The starting design is a nanobody that lies against a largely helical face of bacteriohemerythrin, a bacterial protein. All structures and binding outcomes here are computer predictions, and none has been measured.

Target sequence: MDLVTWDNSYSVKINSIDEQHKKLIDIINRLHAAMSEGKSKEHISDILKEVLDYTKYHFTYEEELMQKAGYEDLEGHKQIHNKFISEIENFCERHKKGDLFLSFELSTSLFDWLINHIKGTDMLYTEKMLAQGLN

Starting nanobody, numbered sequentially along the chain: QVQLQESGGGLVQPGGSLRLSCAASGSISSFNLMGWYRQAPGKQREQVATIFGNGNINYADSVKGRFTISRDNAKNTVYLQMNSLKPEDTAVYYCNAVKDIRPFRYTFSWGQGTQVTVSS

Computed backbone of the complex, before any changes:
């Protein structure tokens, strides 16, 4: 199943961030496919770890650019990021406990959060980053 | 939303057998996951057996070798054959289904439950 395909509506107009968002979408699509195909719990746990690790890397990168650009609500954006990391950590812990129904529910929340963040919250920094020539 | 109707519960002696049925209101061939959960009084709901659309099956350790999940796509029904029943299998058994509507959008359906009581 074709889950999420990148198109220009996802772009925040910052090439480096767009590339990282594409990577996140790819990892999330792989998580969904593995769950739908009934892959092993260990395989799904490996993908969840990849989601967590790359999200931490990506958020740090994004926050550094927001700081360089002088984005006014960096601290509010950081709090949103920290909450999402906690949600992914909770997903990892609950998946270890083996409730497959819960894993589907959590994957929906993870996906909704990420897409709404990319297409909404992340768009708020675009003008400031472009004004500072960040790419 | 898919509606699920369970049947086949009842009272049975230790060592006995029951076959639970879960009839779905729509085609089950497109479901990502169907399965059986159970909840004993005062306990948390636990997964018993699940079957994915590709035929992959998962059992809880406590029921492996005794319970068998199967599906009949023509009848839109999932079964749980329960053999060698023990008092600790006493619970309300719930059928559930997950159907993918579109990427990361699912419908979650639960039956009303059927009581299984294993006592001498």
């Amino acid at each position: 199943m074709d889950l999420v395909t990148w198109d220009n509506s996802y772009s925040v107009k910052i090439n480096s961030i767009d590339e990282q968002h594409k990577k996140l979408i790819d990892i999330i699509n792989r998580l969904h496919a593995a769950m739908s195909e009934g892959k092993s719990k260990e395989h799904i746990s490996d993908i969840l770890k990849e989601v967590l690790d790359y999200t931490k890397y990506h958020f740090t990168y994004e926050e550094e650019l927001m700081q360089k650009a002088g984005y006014e609500d960096l601290e509010g954006h950081k709090q949103i990021h920290n909450k999402f990391i906690s949600e992914i950590e909770n997903f990892c812990e609950r998946h270890k406990k083996g409730d497959l129904f819960l894993s589907f529910e959590l994957s929906t929340s993870l996906f909704d959060w990420l897409i709404n963040h990319i297409k909404g919250t992340d768009m708020l920094y675009t003008e400031k980053m472009l004004a500072q020539g960040l790419n | 939303q898919v509606q699920l109707q369970e049947s086949g519960g009842g009272l049975v002696q230790p060592g006995g057998s029951l076959r639970l049925s879960c009839a779905a209101s729509g085609s089950i061939s497109s479901f990502n996951l169907m399965g059986w959960y159970r909840q004993a009084p005062g306990k948390q709901r636990e997964q018993v057996a699940t079957i994915f659309g590709n035929g992959n099956i998962n059992y809880a350790d406590s029921v492996k070798g005794r319970f068998t999940i199967s599906r009949d796509n023509a009848k839109n029904t999932v079964y749980l054959q329960m053999n060698s029943l023990k008092p600790e299998d006493t619970a309300v058994y719930y059928c559930n289904a997950v159907k993918d509507i579109r990427p990361f959008r699912y419908t979650f359906s639960w039956g009303q439950g059927t009581q299984v009581t294993v006592s001498s």

Binder L33, F52, V98 and F108 surround target F104, while the framework meets target D99, L100 and F101. CDR2 hydrogen-bonds to the backbone of target E37 and G38, and CDR3 extends past target H32 toward L3, F111 and D112. All edits are to the binder, and each variant is compared with the parent, the best design so far.

## Variant 1

The edits are L to W at position 33 and F to M at 108. Both old residues touch target F104, and F108 also meets target F101 and E105. The variant ranks lower. No reliable pose emerges; added bulk or the lost ring may spoil the fit.

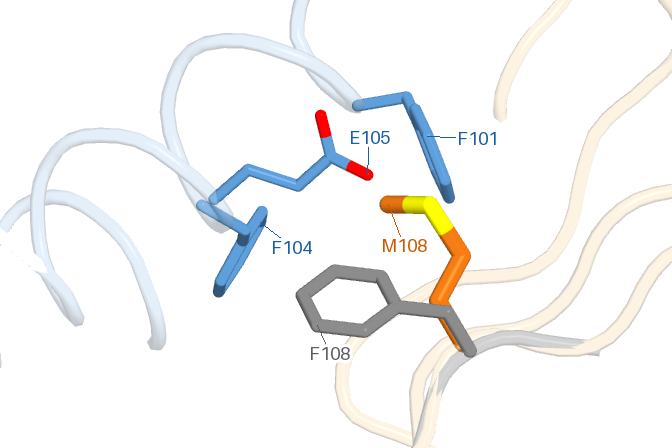
F to M at 108 near target F101, F104 and E105, overlaid on the parent's pose (old side chain gray, new orange, target blue). The close-ups each come from a single predicted structure, whose polar contacts are dashed; the text counts only contacts that most of the models share.

## Variant 2

F to Y at position 52 accompanies F to L at 104. Binder F52 rests against target G38, L100 and F104, and binder F104 against target I28, H32, S107 and F111. This pair ranks below the parent. Its placement is uncertain, but leucine may underfill the site.

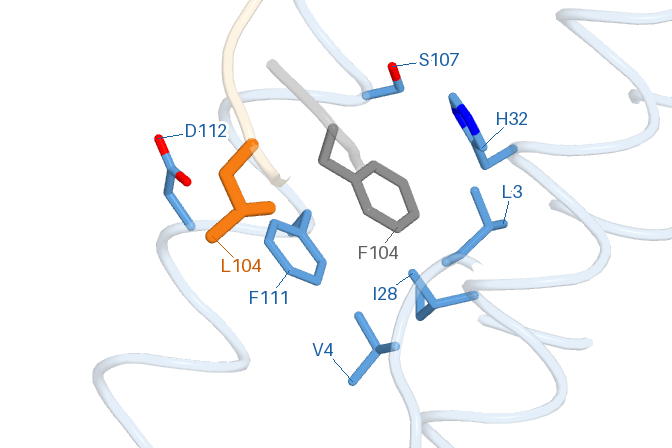
F to L at 104 near target I28, H32 and F111, overlaid on the parent's pose.

## Variant 3

Three edits combine: F to L at position 31, D to R at 100 and P to A at 103. F31 has no steady contact, D100 hydrogen-bonds to target H32, and P103 touches target L3. The design ranks far lower. Its pose is unresolved, though arginine may be a poor partner for the histidine.

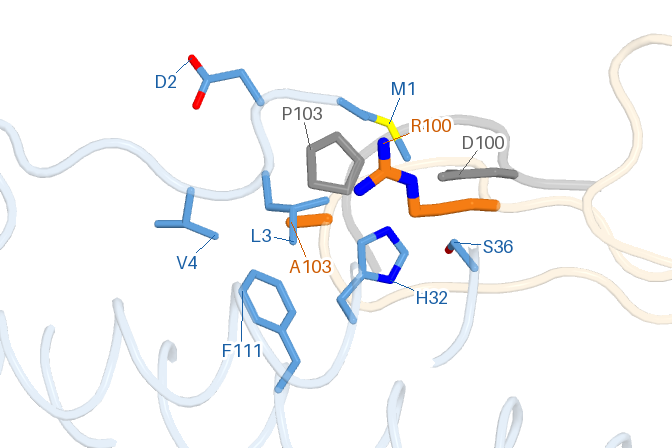
D to R at 100 and P to A at 103 near target L3 and H32, overlaid on the parent's pose.

## Variant 4

R to Q at position 105 alters the salt-bridge partner of target D112, and F to W at 108 enlarges the ring beside target F101, F104 and E105. The result ranks lower. With no dependable pose, lost charge and crowding are both possible causes.

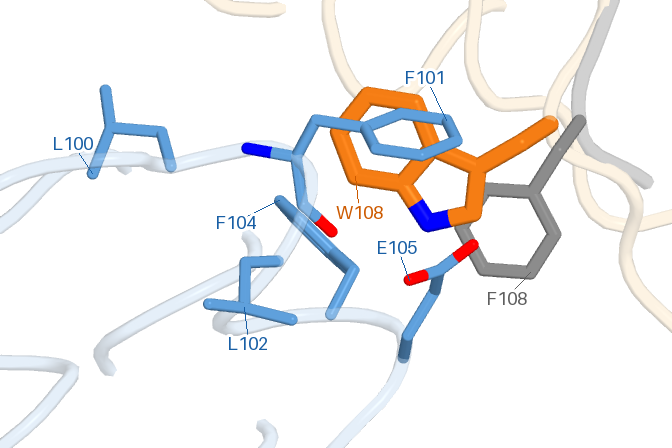
F to W at 108 near target F101, F104 and E105, overlaid on the parent's pose.

## Variant 5

N to Y at position 96 joins P to A at 103. N96 grazes target F101, and P103 contacts target L3. The parent ranks higher. The variant cannot be placed reliably; tyrosine may be too large, or alanine may offer too little surface.

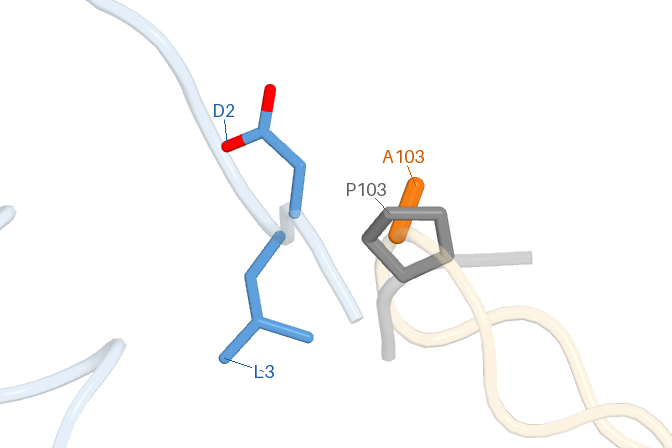
P to A at 103 near target D2 and L3, overlaid on the parent's pose.

## Variant 6

L to A at position 33, F to S at 52 and F to E at 108 replace three residues around target F104. The variant ranks lower. No clear pose forms, plausibly because hydrophobic cover is stripped away and an acid is placed near target E105.

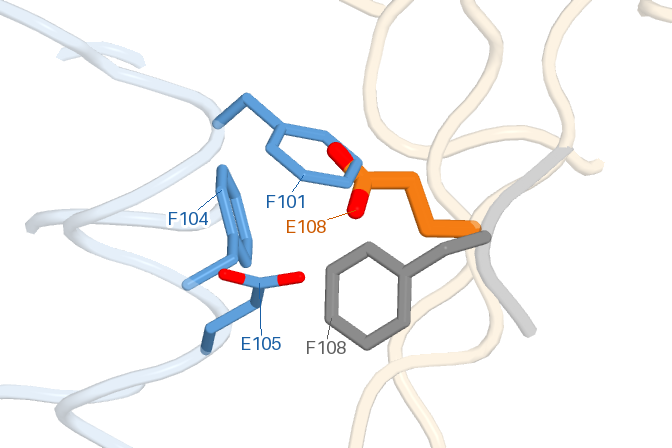
F to E at 108 near target F101, F104 and E105, overlaid on the parent's pose.

## Variant 7

F to Y at position 52 comes with N to P at 56. F52 contacts target G38, L100 and F104, while N56 hydrogen-bonds to the backbone of target E37 and G38. The ranking falls sharply. The pose is uncertain, but proline cannot donate hydrogen bonds and may distort CDR2.

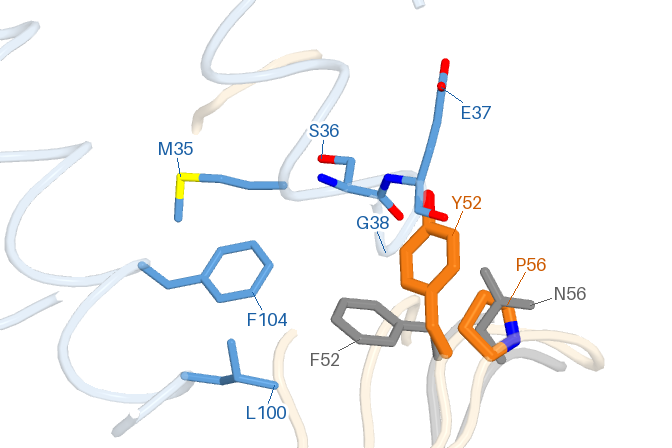
F to Y at 52 and N to P at 56 near target E37, G38 and L100, overlaid on the parent's pose.

## Variant 8

The edits are L to I at position 33, F to Y at 52 and R to F at 105. L33 and F52 touch target F104, and R105 pairs with target D112. Together they rank lower. No trustworthy contacts are available, although phenylalanine cannot preserve the salt bridge.

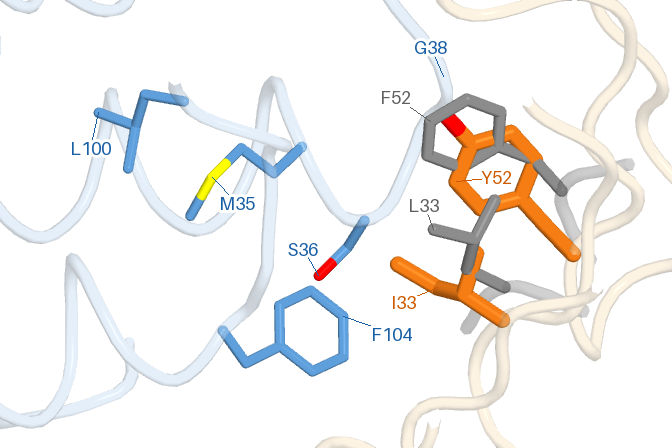
L to I at 33 and F to Y at 52 near target G38, L100 and F104.

## Variant 9

D to E at position 100 lengthens the acid bonded to target H32. F to W at 104 enlarges the ring against target I28, H32, S107 and F111. This variant ranks higher and becomes the parent.

Binder E100 now lies against target H32 and hydrogen-bonds to both it and S36. W104 keeps the old contacts, adds target L31 and bonds through its backbone to target T108, while binder Y106 loses touch with H32. Longer reach and fuller packing may both contribute.

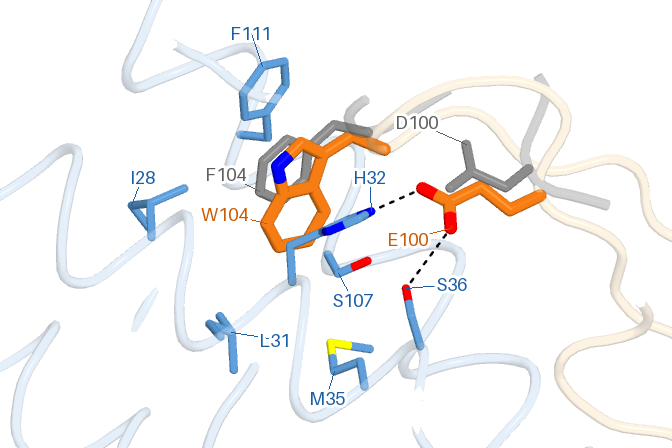
D to E at 100 and F to W at 104 near target L31, H32, S36 and F111.

## Variant 10

F to W at position 52, N to Q at 96 and R to G at 105 come together. F52 meets target G38, L100 and F104, N96 touches target F101, and R105 pairs with target D112. The variant ranks much lower. It lacks a credible pose; glycine forfeits the charge pair, and the larger residues may crowd the interface.

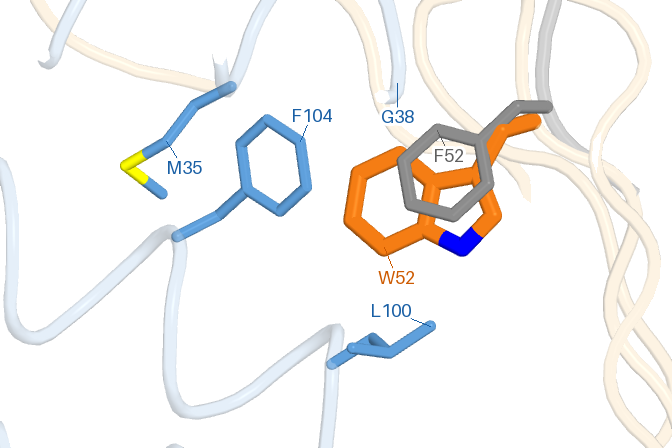
F to W at 52 near target G38, L100 and F104, overlaid on the parent's pose.

## Variant 11

N to H at position 58 is paired with F to T at 108. N58 brushes target L100, and F108 lies against target F104 and E105. The pair ranks far below the parent. Placement is unreliable, but threonine probably cannot replace the ring's surface.

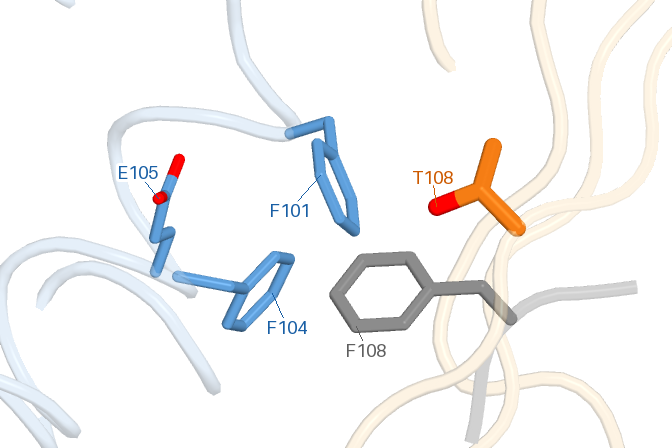
F to T at 108 near target F101, F104 and E105.

## Variant 12

The edits are L to E at position 33, N to K at 58 and Y to F at 106. L33 contacts target L100, F101 and F104, N58 skims target L100, and Y106 touches target F104. A large drop in rank follows. The pose is undetermined, though burying a charge at 33 would likely be costly.

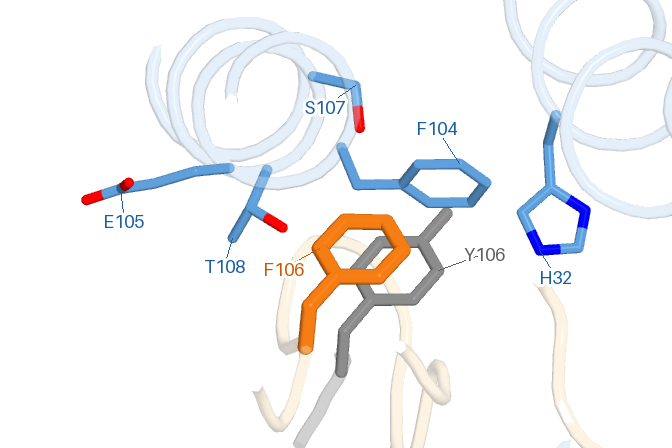
Y to F at 106 near target H32, F104 and T108, overlaid on the parent's pose.

## Variant 13

N to W at position 58 and A to Y at 97 replace residues in faint contact with target L100 and F101, respectively. The design ranks far lower. No convincing pose results, and there may be too little room for one or both rings.

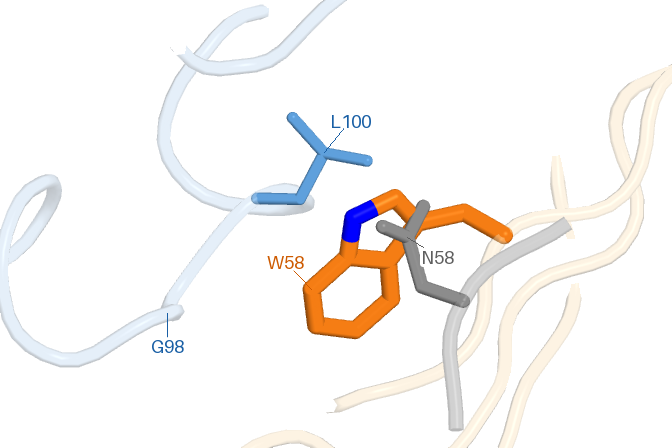
N to W at 58 near target G98 and L100.

## Variant 14

I to T at position 57, N to T at 96 and W to Y at 104 are combined. I57 has no steady contact, N96 touches target F101, and W104 sits among target I28, L31, H32, S107 and F111. The variant ranks higher, and all three edits carry forward.

Binder Y104 gives up target L31 but adds hydrogen bonds to the backbone of target I28 and H32. T96 still touches target F101, and T57 makes no lasting contact. The new bonds may explain the gain, although the tyrosine is not tested alone.

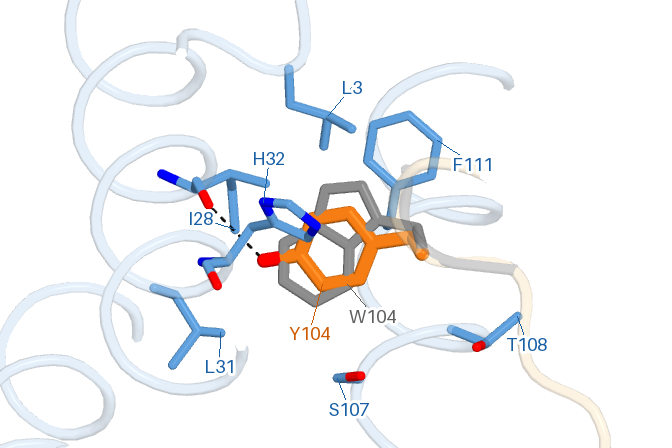
W to Y at 104 near target I28, L31, H32 and F111.

## Variant 15

T to M at position 50 accompanies E to L at 100. T50 contacts target F101, and E100 hydrogen-bonds to target H32 and S36. This combination ranks lower.

The pose shifts, with binder M50 meeting target L100 and binder L100 touching target L3 and H32. Some hydrogen bonds rearrange, and binder F52 leaves target F104. The new contacts apparently do not offset that loss and the missing glutamate bonds.

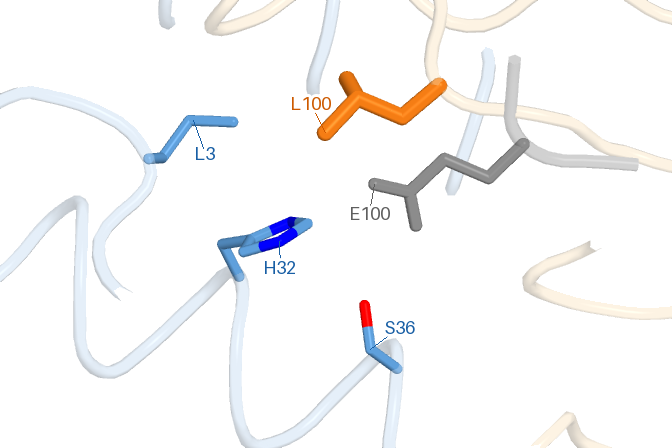
E to L at 100 near target L3, H32 and S36.

## Variant 16

F to L at position 31 joins P to F at 103. F31 has no steady contact, while P103 touches target L3 and H32. The variant ranks above the parent, and both edits are kept.

Binder F103 spreads across target D2, L3, V4, H32 and F111, whereas L31 makes no regular contact. The broader packing is the likelier cause, though neither edit is isolated.

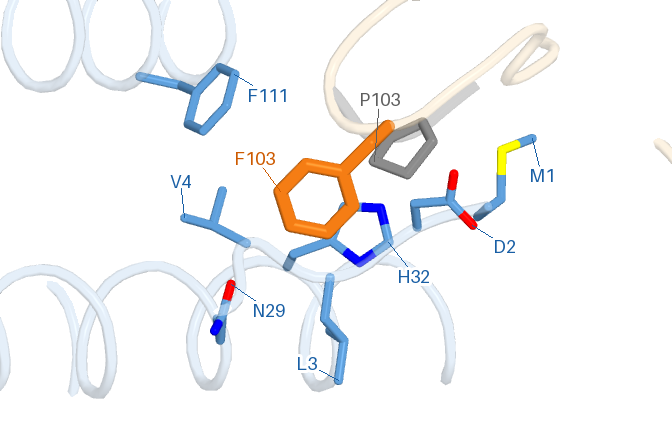
P to F at 103 near target D2, L3, V4, H32 and F111.

## What the predictions favor

Variant 16 is the best overall, retaining L31, T57, T96, E100, F103 and Y104. It ranks far higher than the start, with moderate confidence in its predicted interface.

Final sequence: QVQLQESGGGLVQPGGSLRLSCAASGSISSLNLMGWYRQAPGKQREQVATIFGNGNTNYADSVKGRFTISRDNAKNTVYLQMNSLKPEDTAVYYCTAVKEIRFYRYTFSWGQGTQVTVSS

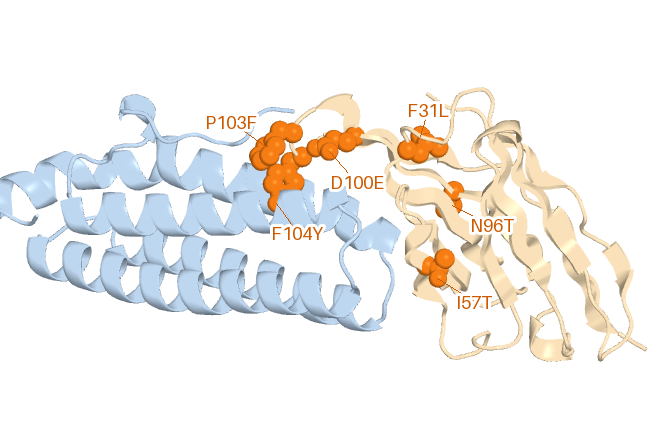
The final complex, with the target pale blue, the binder pale orange and side chains that differ from the start as orange spheres.

Every variant combines edits, so preferences at single positions are inferences. The predictions favor hydrophobic cover of target L100, F101 and F104 by binder L33, F52 and F108; every variant altering these three ranks lower. They also favor keeping binder R105 opposite target D112, and binder N56 bonded to the target backbone.

Gains cluster around target H32, where the favored binder has glutamate at 100, phenylalanine at 103 and a large aromatic residue at 104, ideally one able to hydrogen-bond, such as tyrosine. The predictions argue against charged or small residues in the hydrophobic patch, proline at 56, arginine or leucine at 100, and bulky rings at 58, 96 and 97.